User: How does a nanobody grip a surface crowded with negative charges that water already solvates well? My target is a DUF4926 domain-containing protein from Cyanophyceae, and its site mixes glutamates with a few hydrophobic side chains.

Target: MNETIKLLDVVALTEDLPEVNLYRGQVGTIVEILAGGKAFEVEFCDPSGRTYESLGLQPEQFIVLYFAPVSRAYSSFQVNEPR

Starting nanobody: QVQLVESGGGLVQAGGSLRLSCAASGITVSDYAMAWYRQDPGKQRALVARIRVSGSPLYDDSVKGRFTISRDNAKNTVHLQMNSLKPEDTAVYYCNAREELNYKQYWGQGTQVTVSS

This is the structural model for those sequences.
């Protein structure tokens, strides 16, 4: 589990949003942090990477996805360090 | 009552330009995520461009570099500047306004854009 939701995290909806034609399991990417960290703009992309929708979501509406093994950081030199 | 009225559509030759306008009443466009969608016959509406409440724009990959979405807050309008038009851009274009977080949406009636080769 990711304890901090960050820009470019990949997420999946955990609920249906029929008003905007989105449903549980659809995958998107966080592109903006909103409301001081209380909400997040998510772009939803098809498998080719084409964005077909974007909207603001609250943390309760999605789960962060991990595609690779998660490693613990061992060095303060690398904590949130831009590269 | 919320009303969105599109204008600026029409027939244009490939390589040409059109400017779509969406006049809003009953909402303030700066408070909404405003967007342009397109609809091809027999297909669902597809996002073309959105200007977020933050002001940041989003474009479908097929229109990046050619289309620009903007708001004119003084006139309460949203525009889509469409440059370097291609026959593939032919569609009905709809203005959309969406409330943040409750996702209520408002739609215009649509304006036809036809790009001849």

Reply: A binder has to compensate for the water it displaces from polar groups. In the starting model, binder R50 and R98 form salt bridges with target E53, while binder R52 pairs with target E32, E41 and E43. Binder Y103 rests against target L17 and L55. Numbering is sequential along each chain, with no antibody scheme. Every structure and outcome here is a computed prediction, with nothing measured in a lab.

User: What does the first round, L58F in CDR2, do?

Reply: Predicted affinity decreases. Leucine lies against target T51 and S54, whereas phenylalanine meets E43 and T51. Binder R52 loses its links to target E43 and S54, so the ring may disturb its neighbour more than new framework contacts can repay.

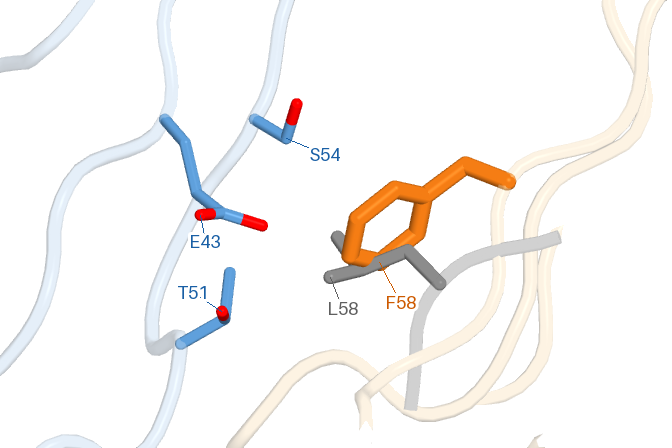
L58F near target E43, T51 and S54, with the old side chain gray, the new one orange and target residues blue. Only one of the repeated predictions is pictured each time, with dashes for its possible hydrogen bonds; the text goes by what most predictions agree on, which may be fewer bonds.

User: How about S54T in CDR2 with Y103L in CDR3?

Reply: The pair is expected to hurt. Threonine touches target E32 without serine's hydrogen bond. Leucine keeps target L17 and reaches E19 and V20, but gives up tyrosine's contact with L55 and its hydrogen bonds to Q61 and the G56 backbone. Either swap could be responsible.

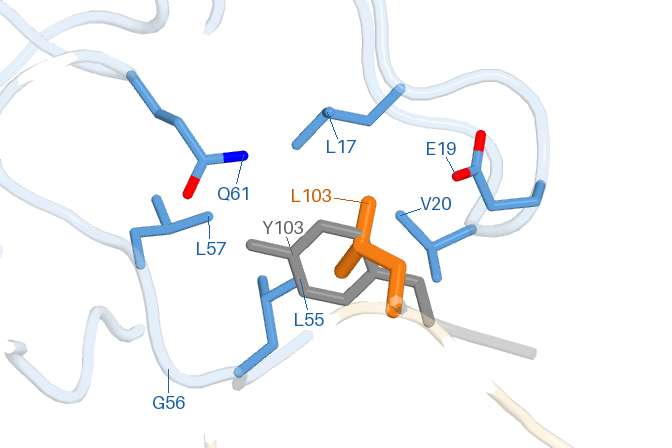
Y103L among target L17, E19, V20, L55, G56 and Q61.

User: And A33R in CDR1 with P57I in CDR2?

Reply: Predicted affinity is higher, and both swaps enter the working design. Where alanine has no lasting contact, arginine forms a salt bridge with target E53 and a hydrogen bond to the target S54 backbone. The nanobody shifts, and its R50 leaves target E53. Arginine suits this acidic strand, but P57I may contribute too, although neither residue at 57 steadily touches the target.

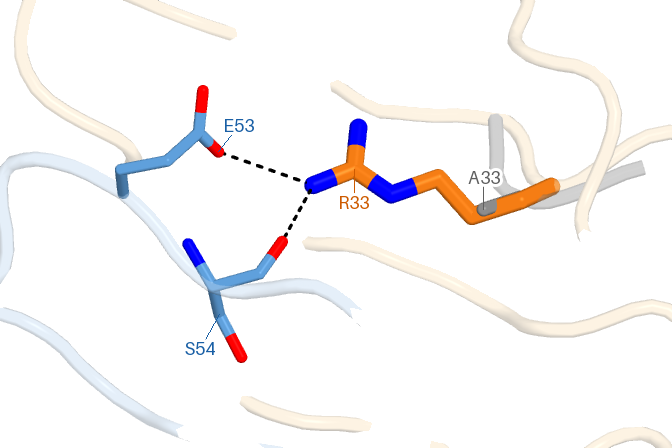
A33R beside target E53 and S54.

User: What comes of R52Y and S56T, both in CDR2?

Reply: A large predicted loss. In the working design, R52 leans on target L34 and pairs with E41, while binder S56 hydrogen-bonds to target E32. The variant cannot be placed reliably, so blaming the missing charge is only an inference.

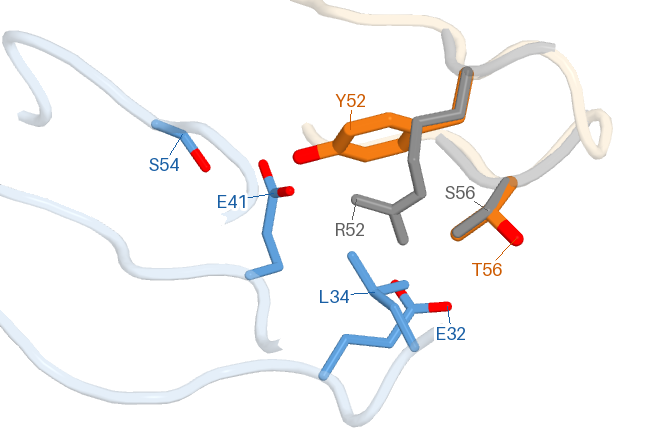
R52Y and S56T laid onto the earlier pose, near target E32, L34, E41 and S54.

User: Suppose R52I comes with R98G in CDR3?

Reply: The modelled interaction gets weaker. Isoleucine touches target E32 and L34 but cannot form the salt bridge to E41. Glycine gives up R98's hold on target V20, E53 and the S54 backbone. The binder moves, and its R33 and Y37 also let go of target E53.

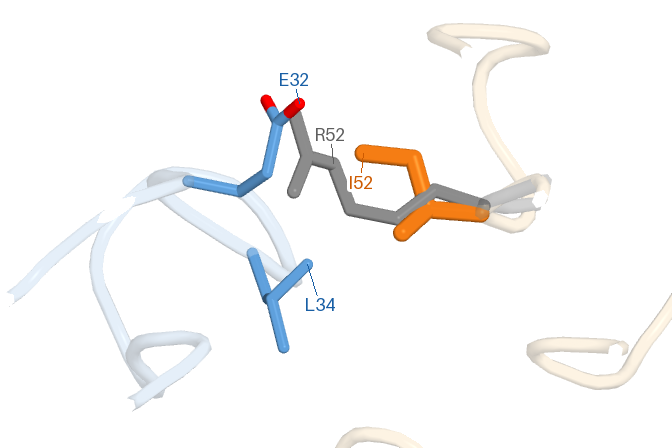
R52I near target E32 and L34, with the old binder laid onto the new pose.

User: What about I57P and L58I in CDR2?

Reply: Predicted affinity is far lower, and no dependable pose emerges. Binder I57 has no regular partner and L58 only grazes target V31, E43 and S54, so contacts don't explain it. Proline beside a beta-branched residue might constrain the backbone unfavorably.

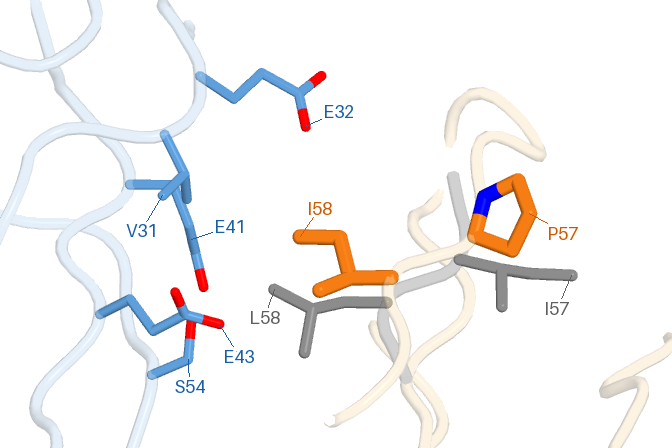
I57P and L58I near target V31, E32, E41, E43 and S54.

User: How does R50T in CDR2 fare with Y103I?

Reply: Predicted affinity decreases sharply. Threonine loses arginine's salt bridge to target E41. Isoleucine touches target E19 and V20, leaving behind tyrosine's contacts with L17, L55 and Q61. The salt bridge from binder D40 to target R50 also goes. This round cannot divide the cost between the swaps.

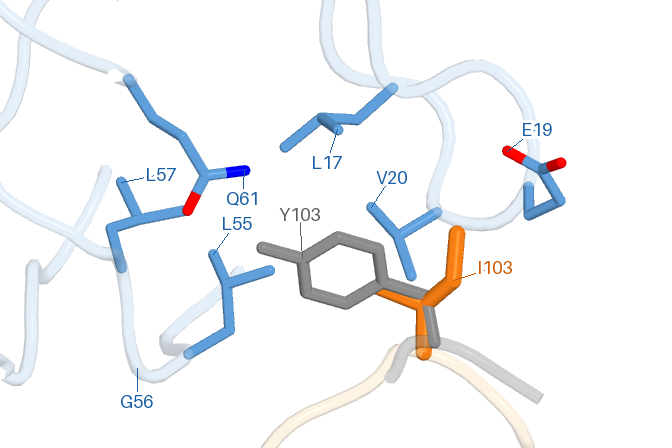
Y103I among target L17, E19, V20, L55 and Q61.

User: And R98K with Q105K, both in CDR3?

Reply: They are expected to hurt badly. Beforehand, R98 engages target V20, E53 and S54, and binder Q105 hydrogen-bonds to the backbone of target E19. Afterwards, the binder's placement is uncertain. Lysine keeps arginine's charge but lacks its flat guanidinium group, which can bond to several partners at once. That may matter, as may Q105K.

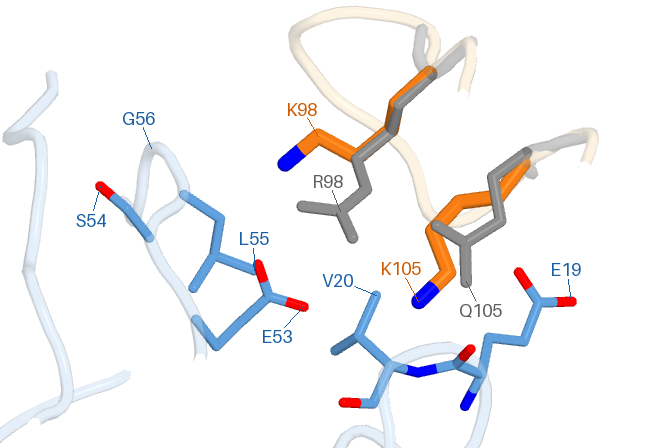
R98K and Q105K laid onto the earlier pose, near target E19, V20, E53 and S54.

User: What happens with R52F and S56L?

Reply: The modelled interaction gets much weaker, with no trustworthy pose. Neither nonpolar side chain can reproduce the old salt bridge to target E41 or hydrogen bond to E32, which plausibly leaves those carboxylates poorly served.

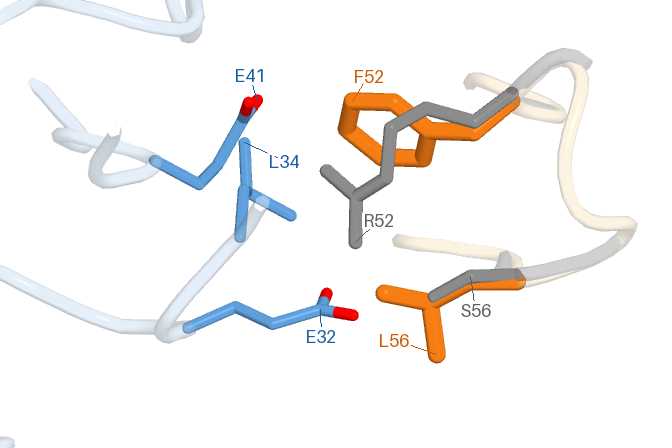
R52F and S56L laid onto the earlier pose, near target E32, L34 and E41.

User: What does Y103V do alone?

Reply: It brings a large predicted loss. Valine still touches target L17 and V20, and adds E19, but loses L55 and the hydrogen bond to Q61. This isolated swap suggests that hydrophobicity is not enough, and that tyrosine's reach, ring or hydroxyl matters.

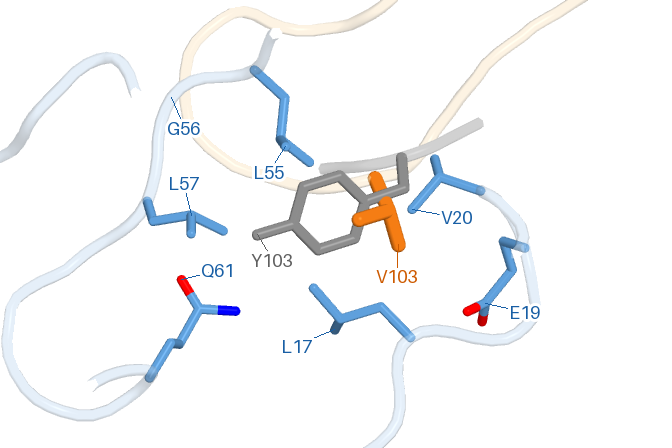
Y103V among target L17, E19, V20, L55 and Q61.

User: How about S54A in CDR2 and L101A in CDR3?

Reply: Predicted affinity increases, so the working design takes both. Neither position holds a steady contact with the target before or after. Binder R50 now also presses against target E41, but the contacts offer little other explanation, and neither swap can be credited alone.

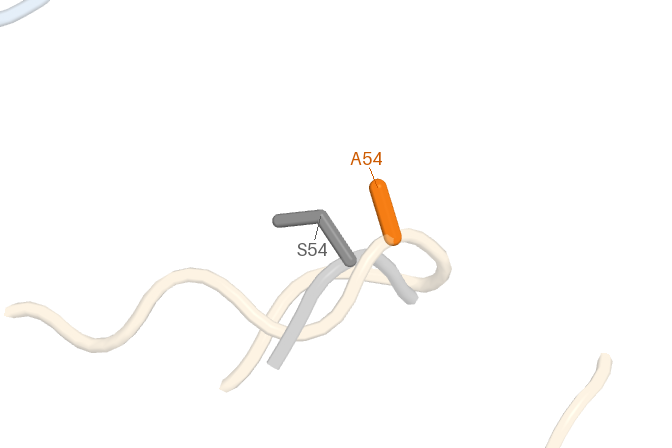
S54A on the binder, with no target residue close enough to draw.

User: And R98Q by itself?

Reply: Predicted affinity is much lower. Arginine's salt bridge to target E53, hydrogen bond to the S54 backbone and contact with V20 disappear. In a shifted pose, glutamine meets target L55 and the G56 backbone instead, and binder L47 loses its backbone hydrogen bond with target T51. R98 appears to help anchor the whole arrangement.

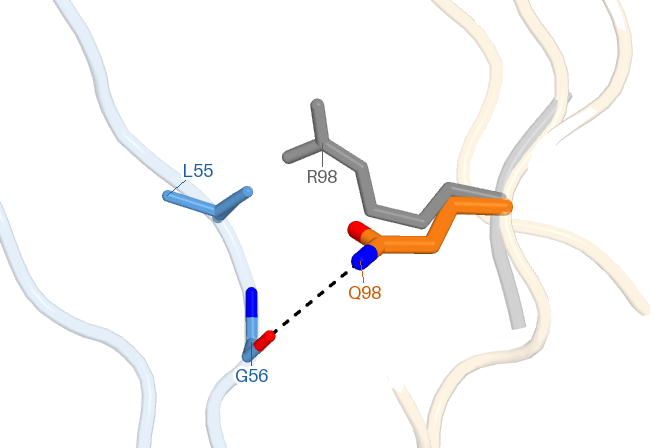
R98Q near target L55 and G56, with the old binder laid onto the new pose.

User: What follows from R33D in CDR1?

Reply: A predicted loss. Arginine bonds to target E53 and the S54 backbone, while aspartate finds no stable partner. A short, negative side chain seems ill suited to this acidic strand, which supports a role for R33 in the earlier paired gain.

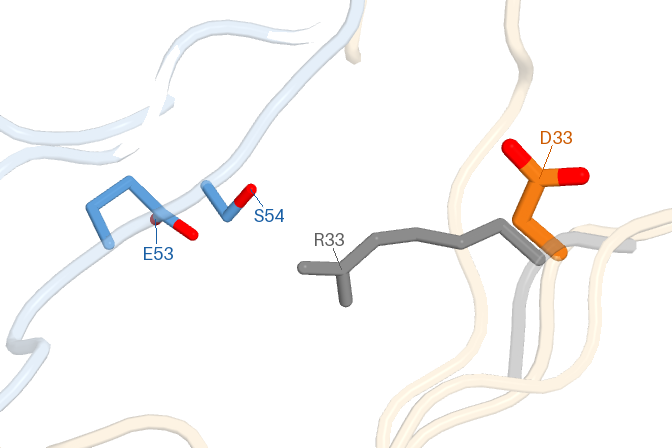
R33D beside target E53 and S54.

User: What about the binder's R50K?

Reply: The modelled interaction gets weaker. Arginine at this stage spans target E32 and E41, whereas lysine pairs only with E41. Binder R98 also loses its hydrogen bond to the target S54 backbone. Since the charge is unchanged, arginine's broader head probably counts.

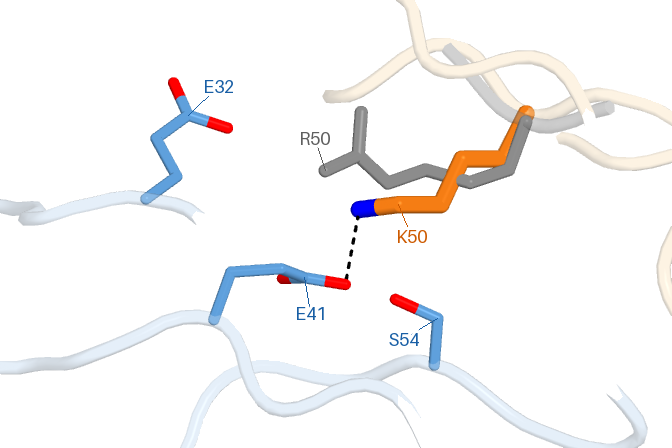
R50K near target E32, E41 and S54.

User: How does a round with S56E and L58S go?

Reply: Predicted affinity is about the same, and the working design stays as it is. Glutamate replaces a hydrogen bond to target E32 with a nearby like charge, while serine drops leucine's faint contacts. Binder R52 gains a salt bridge to target E32 as binder R50 loses its own to E41. Opposing effects may cancel.

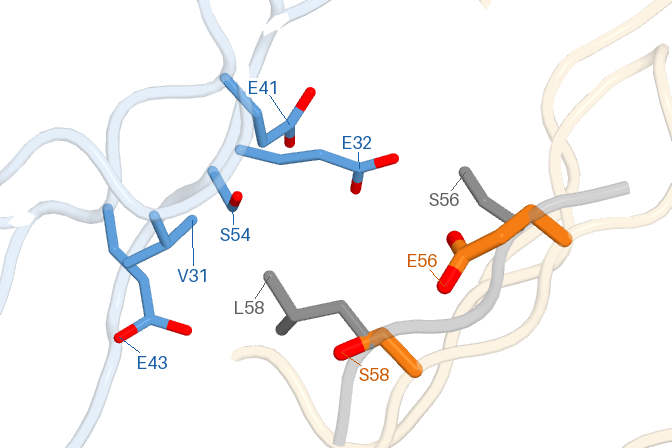
S56E and L58S near target V31, E32, E41, E43 and S54.

User: And R98I with Q105M?

Reply: Predicted affinity decreases steeply, and the pose is too uncertain to read new contacts. Isoleucine cannot replace arginine's polar bonds to target E53 and S54, and methionine lacks the amide that glutamine offers the target E19 backbone. Both are plausible causes.

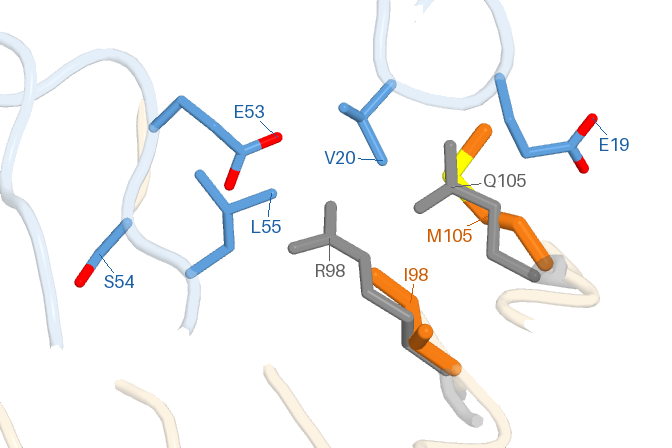
R98I and Q105M laid onto the earlier pose, near target E19, V20, E53 and S54.

User: What does L58G do?

Reply: It is expected to help, and it joins the working design. Leucine only brushes target V31, E41, E43 and S54, and glycine makes no persistent contact, so no new bond explains the gain. Removing nonpolar bulk beside the glutamates, or freeing the backbone, may ease the fit.

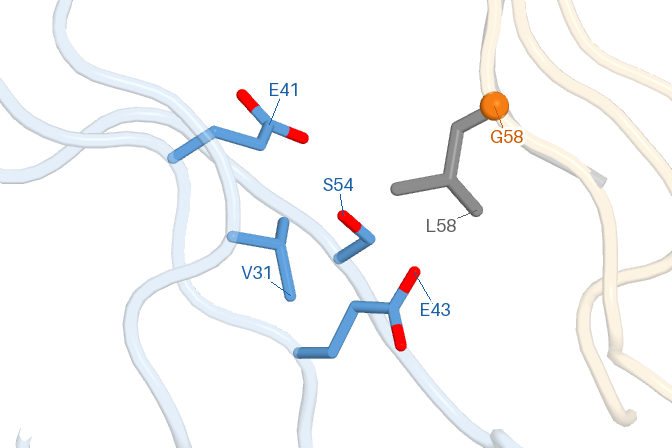
L58G near target V31, E41, E43 and S54.

User: How about Y103T with Q105Y?

Reply: The modelled interaction gets far weaker, and the variant has no reliable placement. In the working design, Y103 covers target L17, V20 and L55 and hydrogen-bonds to the G56 backbone, while binder Q105 bonds to the target E19 backbone. Threonine is probably too short for that job, and a tyrosine at 105 does not rescue the design.

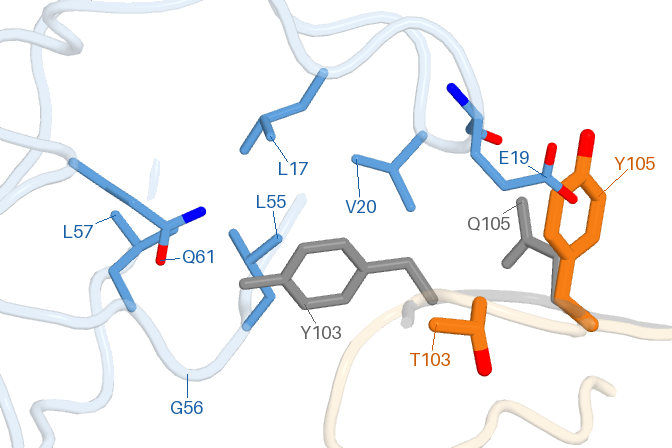
Y103T and Q105Y laid onto the earlier pose, near target L17, E19, V20, L55 and G56.

User: Which design is best overall?

Reply: The one carrying A33R, S54A, P57I, L58G and L101A. Its predicted affinity is far higher than the starting nanobody's, and its interface is modelled with confidence.

Final sequence: QVQLVESGGGLVQAGGSLRLSCAASGITVSDYRMAWYRQDPGKQRALVARIRVAGSIGYDDSVKGRFTISRDNAKNTVHLQMNSLKPEDTAVYYCNAREEANYKQYWGQGTQVTVSS

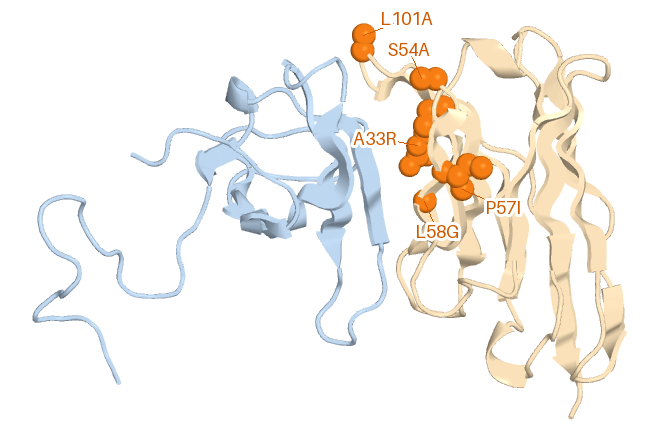
The whole final complex, with the target pale blue, the binder pale orange and side chains that differ from the start as orange spheres.

User: So what does this target want from a binder?

Reply: The predictions favor arginines facing its glutamates. Binder R33 and R98 share target E53 and the S54 backbone, binder R50 spans target E32 and E41, and binder R52 meets target E41 and L34. Single swaps support the first three, while R52 is only ever changed in pairs. They also favor tyrosine at 103, which covers target L17, V20 and L55 while making a hydrogen bond.

Around that core, framework Y37 hydrogen-bonds to target E53, binder L47 and D60 to target T51, and binder D40 pairs with target R50, though no swap probes these. Binder S56 and Q105 add hydrogen bonds whose separate worth is unclear. Glycine is favored at binder position 58, as are alanines at 54 and 101 taken together.

The predictions argue against removing the interface arginines, assuming lysine can stand in for them, shrinking Y103, or placing a bulky hydrophobic side chain at 58.